Designing a minibinder for a Sulfolobaceae carbonic anhydrase

The target is a carbonic anhydrase from Sulfolobaceae: MFNRYFLNKRLNLLMSIFTVMRLVVSCMDRRLNSYIKKKYQDAIVLRNAGANVNSLLMSLEKFNNKVDEVILLPHTDCGAMKVVYSSLKEGKKITSLVEEKLVSQFSSKKFSSLSELERLNMEIQEENLKRIFGDKVRAELVDVNKIEIPPSNDPYMVYVTVPSQLVRLSSNIYHISAEDKEIWDSLDIAVYAMNITKIISQNDKLAEKIRNMYPSVTVSTASF

The starting binder is: MSRYEAEQLMVQAYLMAIDLIDVLVQADREGDYDKASIKRRFQAVAADYPDVSYDIDDILSADSMRGMVDRIVAQAAELKNKFARAA

The predicted pose of the binder on its target:
Amino acid sequence: MFNRYFLNKRLNLLMSIFTVMRLVVSCMDRRLNSYIKKKYQDAIVLRNAGANVNSLLMSLEKFNNKVDEVILLPHTDCGAMKVVYSSLKEGKKITSLVEEKLVSQFSSKKFSSLSELERLNMEIQEENLKRIFGDKVRAELVDVNKIEIPPSNDPYMVYVTVPSQLVRLSSNIYHISAEDKEIWDSLDIAVYAMNITKIISQNDKLAEKIRNMYPSVTVSTASF
Amino acid sequence: MSRYEAEQLMVQAYLMAIDLIDVLVQADREGDYDKASIKRRFQAVAADYPDVSYDIDDILSADSMRGMVDRIVAQAAELKNKFARAA
């Protein structure tokens, strides 16, 4: 009934109608916002603490066989890798289950500097992405000292969305972009490790869930 | 509707179209040509995409499984144009 030629022709037609689809997997770090928008404007973005693939498996599975290219964007001066480095190399005590889960991914790995750890993280996450998307994956370590970061005097805050094309975000806004069930680890880091007190949610339903989880945080709804 | 909301809905329409076609591919592999069974599988897909509406009965009205694929593609194109106009 269905042969490879018929299906490929129809799938190619769908891709033509909707334009080629790219997926970006990156850290939530505010400094990447302008870079992603400039270079990967039409990509769907998934963003979390440390560009951690194992924390995005439900989000990623929805795009299996539905995208042409997957771009992994970890970065230098990475807050998530600083937590790992401090724990494993500087003896800093982990105080949250979320940080423990992050650190445990590196406990058997060899590295002697934050720079080495950041490259190791890129290799680990790239390998994990390739298990899902194969040869469609490429990785780019973004050096935050070599990209344009527009200045901002505004207080830091977090914007939380489901997987979407990147909206224009000012450089004070951390972006968590994932399926509903996969936003919480990154939110815990933002609230408790980064002391973020303001969160913007994509919609009222998600805002209410976040407000219930973090009652001391100001949560508002906006559509960019 | 904002431009970004429209673009998000276009992405969902694309992803849903692929999933609906996959229902038909899997049904054919299983030898399951019962339209009521296929309808239930389509409805399961629709539950994952609550903001996008395909006309499932129109798809099922096709004379063949290949015809159903062609109707899915046609509806996807119409949805894309609808969301582009709303932005």

All structures and binding effects here are computed predictions, not experimental findings.

Binder R3 has no steady target contact, and A77 rests against target I17. Do R3->Q and A77->L damage binding? They don't; predicted binding is stable, and the starting design remains the parent. Q3 also finds no partner and L77 still meets I17, so the extra bulk seems to add little.

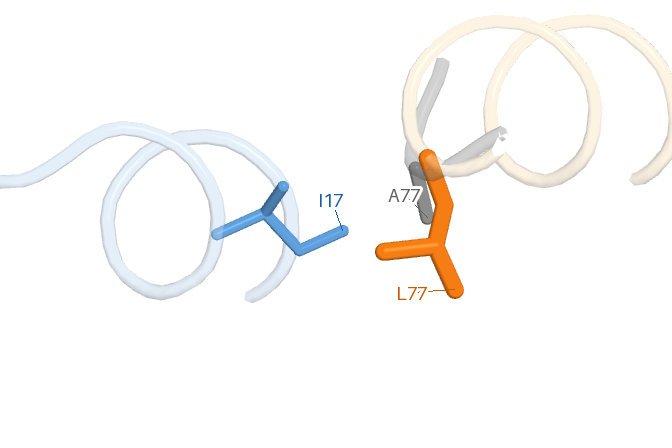
A77->L beside target I17, with the old side chain gray, the new one orange and target residues blue. Only one of the repeated predictions is pictured each time, with dashes for its possible hydrogen bonds; the discussion ignores those that don't recur across predictions.

Binder I18 lies against target K66, D19 forms a salt bridge with that lysine, and A76 touches target F18. Do I18->Q, D19->N and A76->M make the binder bind better? No, it is predicted to bind far worse. The model cannot place this design reliably. Losing the charge pair or crowding F18 could be responsible, but the substitutions cannot be separated.

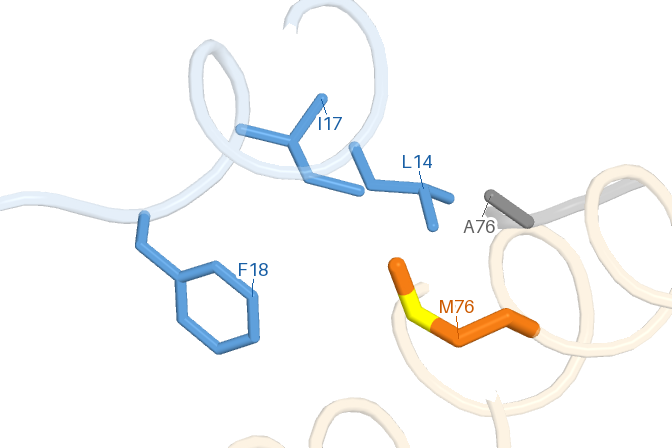
A76->M with target L14, I17 and F18.

Binder E7 grazes target Q165, and A17 contacts target L14. Binder Y14 lies among target L14, M15, F18 and M21 and hydrogen-bonds to the K66 backbone. Are E7->K, Y14->K and A17->G likely to strengthen binding? No, the prediction is about neutral, and the parent stays. K7 and K14 form salt bridges with target D42 and D68, respectively, and K14 keeps most of the tyrosine's nonpolar neighbors. These gains may offset the lost hydrogen bond and glycine's fainter contact with L14.

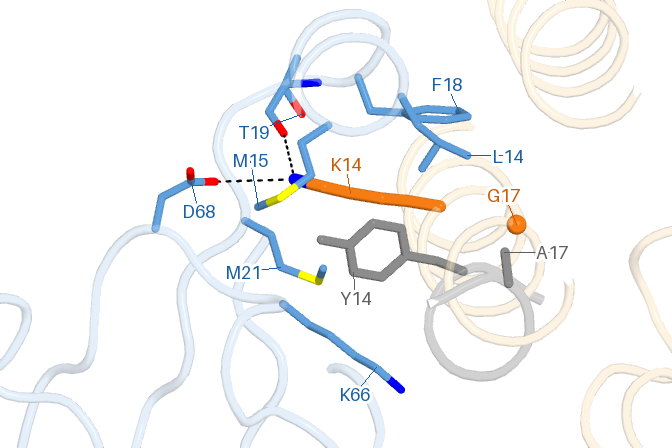
Y14->K and A17->G with target L14, M15, F18, M21 and D68.

Binder R66 sits against target F2 and F6 and hydrogen-bonds to the M1 backbone, while Y14 occupies its nonpolar patch. Suppose you are deciding whether to order Y14->K with R66->E: does it bind better or worse than the parent? Neither; it is modelled as about the same and is not kept. K14 again pairs with target D68. E66 gives up the hydrogen bond but holds both phenylalanines, suggesting that the arginine's charge is dispensable.

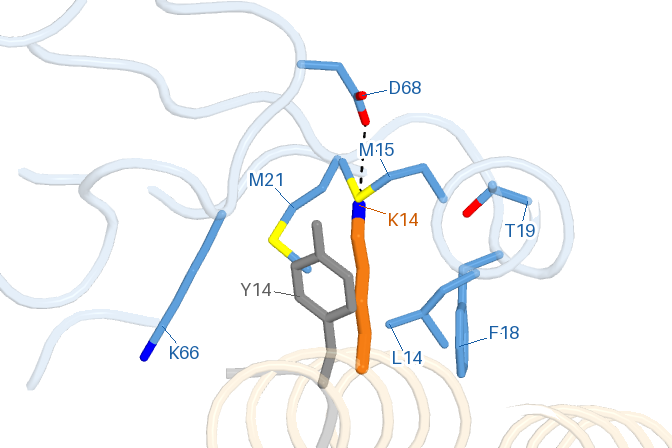
Y14->K with target M15, F18, M21 and D68.

Binder I18 touches target K66, and R66 touches target M1, F2 and F6. Which word fits binding after I18->H and R66->E, stronger or weaker? Stronger, by prediction, and this design becomes the parent. H18 reaches target L14 as well as K66, perhaps because a flat, partly polar ring suits a spot between a leucine and a lysine. E66 behaves as before, which points toward the histidine, although neither substitution is tested alone.

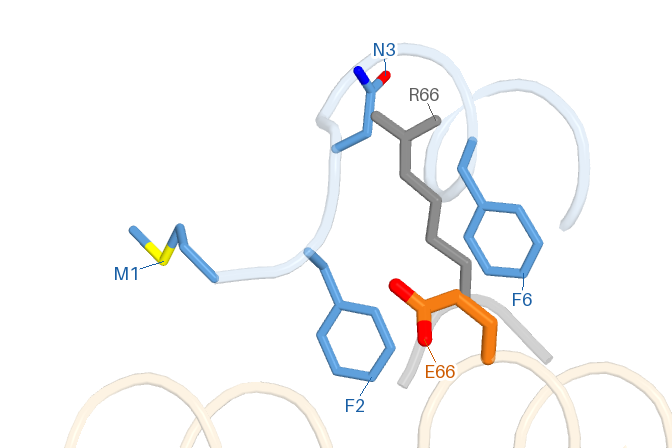
R66->E with target M1, F2 and F6.

Binder D19 pairs with target K66, D51 sits in a loop with no steady partner, and A77 meets target I17. Do D19->F, D51->K and A77->E harm binding? They don't; predicted binding improves, and all three pass into the new parent. F19 lies against target K62 and F63, K51 brushes target S223 and F224, and E77 stays on I17. Burying an aromatic ring plausibly helps, and binder D22 now supplies a salt bridge to K66, but the credit cannot be assigned to one substitution.

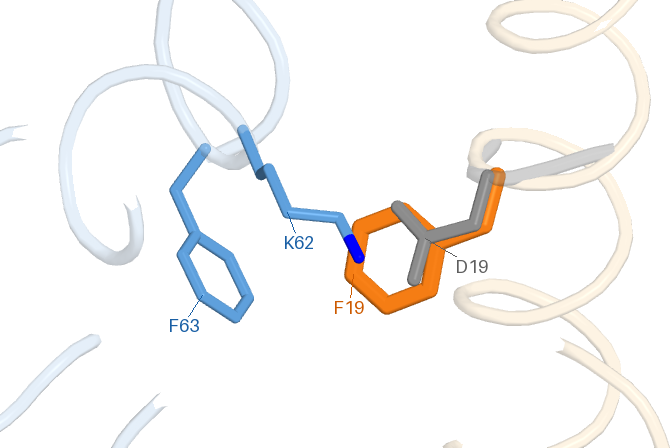
D19->F with target K62 and F63, the old binder laid onto the new pose.

Binder V11 nestles among target M21, I44 and Q165. Binder L24 and V25 both contact target F2, with V25 also reaching L7. Do V11->Y, L24->W and V25->W improve binding? No, predicted binding falls sharply, and no dependable arrangement of the complex emerges. Three large aromatics may simply not fit where smaller side chains did.

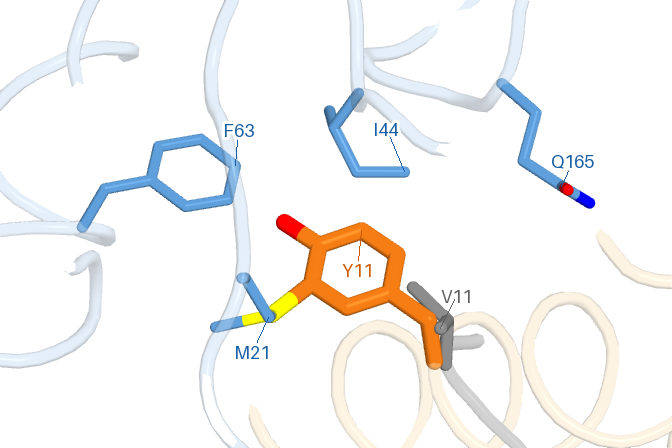
V11->Y with target M21, I44, F63 and Q165.

Binder Y4 leans on target K37 and hydrogen-bonds to it, while V11 meets target M21, I44 and Q165. Are Y4->T and V11->Y likely to strengthen binding? No, they are expected to weaken it greatly. T4 loses hold of the target. Y11 hydrogen-bonds to the target D42 backbone but leaves M21. Both designs containing Y11 fare badly, hinting at limited room, though each has other substitutions too.

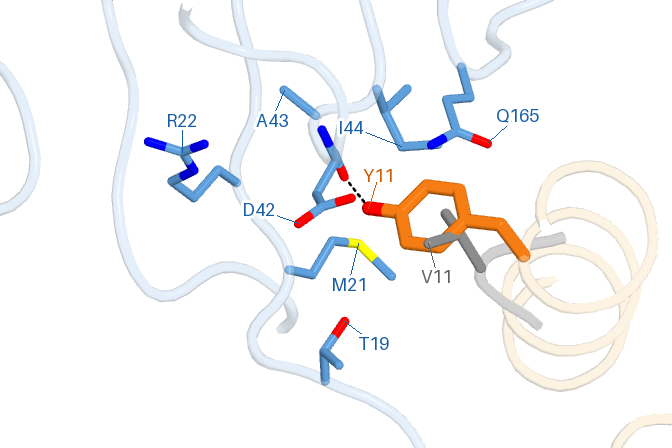
V11->Y with target M21, D42, I44 and Q165.

Binder Y14 still covers target L14, M15, F18 and M21, and E66 rests on target F2 and F6. Would an order of Y14->K with E66->D bring a better or worse binder? Neither; the computed result is about the same, so the parent stands. K14 keeps M15, F18 and M21 and this time hydrogen-bonds to the target T19 backbone. The shorter D66 loses F6 but hydrogen-bonds to the target N3 backbone. Lysine's long carbon stem apparently replaces much of the tyrosine ring.

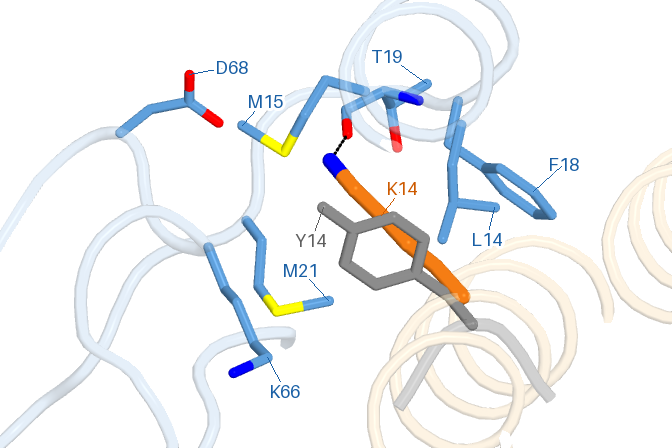
Y14->K with target M15, F18, T19 and M21.

Binder H18 contacts target L14 and K66, and D22 has its salt bridge to that lysine. Is binding stronger or weaker with H18->F and D22->Y? Much weaker, the model predicts. The new phenylalanine shifts to target L11 and K62, Y22 also lies on K62, and binder F19 loses target F63. Neither new residue engages K66, which is a likely cost.

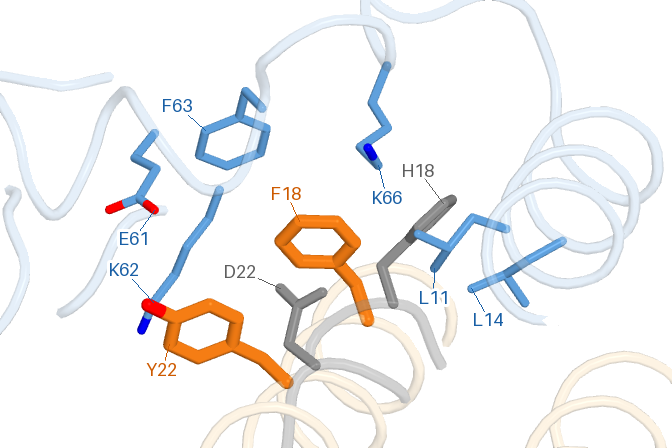
H18->F and D22->Y with target L11, L14, K62 and K66.

Binder Q8 lies against target Q165, and H18 spans target L14 and K66. Do Q8->R and H18->L damage binding? They do; predicted binding suffers. L18 keeps the histidine's partners, but R8 only skims target Q165, V167 and F224, and binder Y4 lets go of target K37. The arginine may unsettle this end of the first helix, though leucine could share the blame.

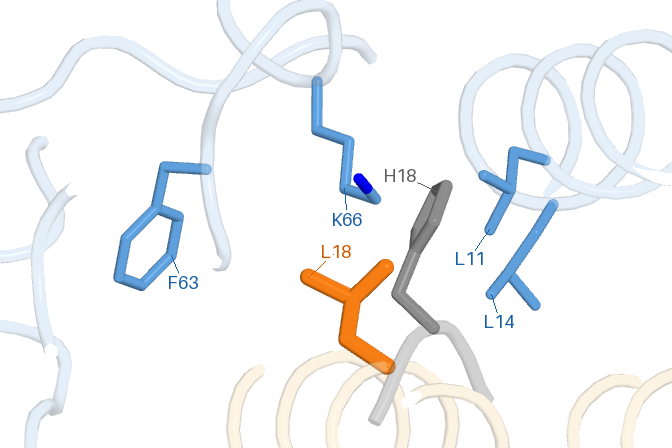
H18->L with target L14 and K66.

Binder Y14 has its nonpolar patch and its hydrogen bond to the target K66 backbone, and F19 contacts target K62 and F63. Do Y14->Q and F19->V make the binder bind better? No, it binds worse in the model. Q14 retains only target F18 and M21, and V19 makes no lasting contact. Reduced nonpolar coverage at either position could explain the drop.

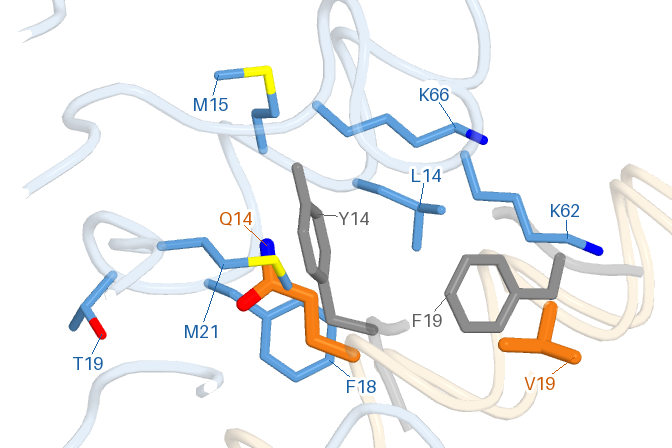
Y14->Q and F19->V with target M15, F18, M21 and K62.

Binder V73, on the fourth helix, touches target L13 and L14. Is V73->I likely to strengthen binding? Yes, the prediction improves, and this design is the next parent. I73 keeps L13 and trades L14 for target R10. Here the gain belongs to a single substitution, whose extra carbon probably fits more snugly against the leucine and the arginine's stem.

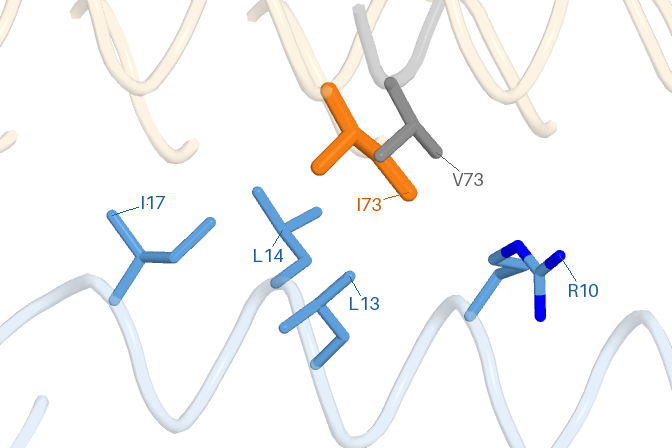
V73->I with target R10, L13 and L14.

Binder A13 faces target F18, and E66 lies on target F2 and F6. If you ordered A13->Y with E66->G, would it bind better or worse than the parent? Worse; predicted binding drops steeply. Y13 still meets F18, but binder K80 loses that ring, and G66 hardly reaches F2 or F6. Tyrosine may crowd its neighbors, while glycine removes packing and can destabilize a helix.

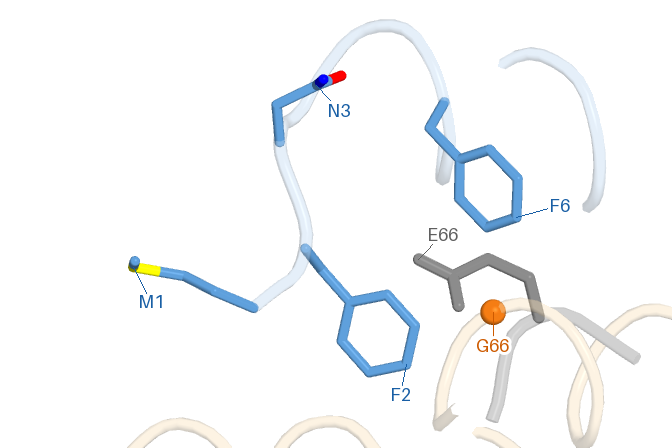
E66->G with target F2 and F6.

Binder Q8 contacts target Q165, and A76 contacts target F18. Stronger or weaker: which describes binding with Q8->R and A76->S? Weaker, by a large predicted margin. R8 makes a backbone hydrogen bond with Q165 and touches target V167, and S76 meets target I17 and F18. Elsewhere, binder Y14 loses its hydrogen bond, H18 leaves target L14 and F19 leaves target F63. These losses along the first helix may outweigh the new contacts.

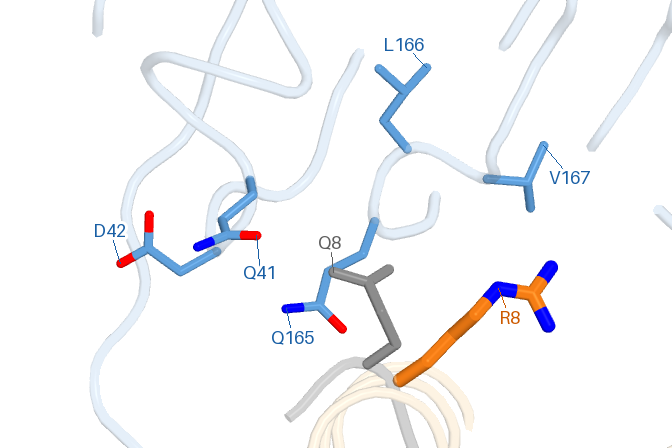
Q8->R with target Q165 and V167.

In the parent, binder Q8 still rests on target Q165. Does Q8->E alone hurt binding? It does; predicted binding suffers badly. E8 keeps that contact, though binder Y49 loses target V162 and K80 loses target I17. The contacts do not readily explain so large an effect. Since arginine also appears only in weaker designs, this site may prefer an uncharged side chain.

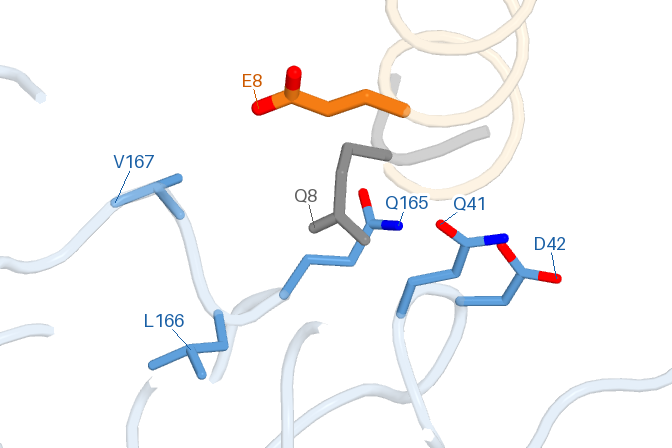
Q8->E with target Q41, D42 and Q165.

Binder D28 lies against target M1 and F2 and hydrogen-bonds to their backbone, while Y33, in a loop, just brushes M1. Do D28->E and Y33->L make the binder bind better? Yes, predicted binding goes up, and both are kept. E28 preserves the aspartate's interactions, and L33 has no steady contact. Far from both, binder Y4 and E5 gain target L166. A small shift of the whole binder may be involved, but the local contacts leave the gain unexplained.

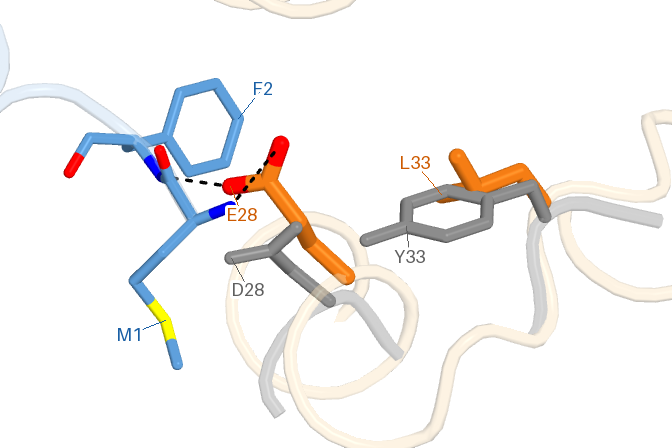
D28->E and Y33->L with target M1 and F2.

This last design is the best overall, with a confidently modelled interface and far better predicted binding than the start. It carries I18->H, D19->F, D28->E, Y33->L, D51->K, R66->E, V73->I and A77->E.

Its sequence is: MSRYEAEQLMVQAYLMAHFLIDVLVQAEREGDLDKASIKRRFQAVAADYPKVSYDIDDILSADSMEGMVDRIIAQAEELKNKFARAA

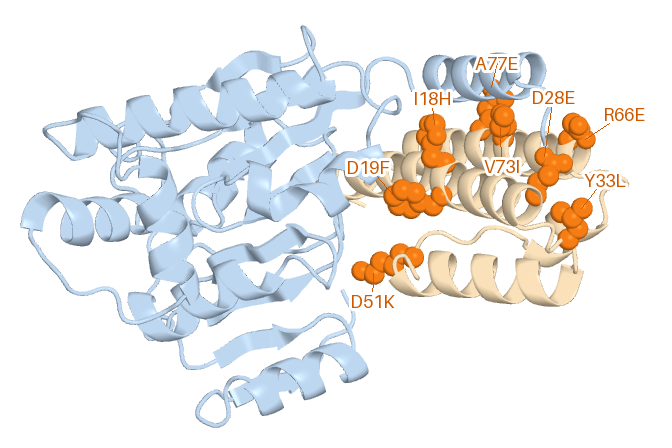
The final complex, with the target pale blue, the binder pale orange and side chains that differ from the start as orange spheres.

The predictions favor a binder whose first and fourth helices cover the target's nonpolar stretch from F2 to M21. Binder L24, V25, M65 and V69 gather around target F2, joined by position 66, where arginine, glutamate and aspartate all appear workable. Isoleucine beats valine at 73, and small alanines at 13 and 76 face target F18. Position 14 takes tyrosine or a long lysine, while valine at 11 fits against target I44.

Around this core, the favored design sets binder H18 and D22 against target K66, aromatic F19 against target K62, and D70 against target R10. An acidic residue at 28 holds the backbone at the start of the target chain. Binder Y4 meets target K37, and neutral Q8 hydrogen-bonds to the backbone of target Q41 and A43.

The clearest thing to avoid is glutamate at binder position 8. On evidence from combined substitutions only, the predictions also disfavor arginine there, large aromatics at 11, 13, 24 and 25, glycine at 66, shrinking positions 14 and 19 together, and removing the salt bridge to target K66 without a replacement.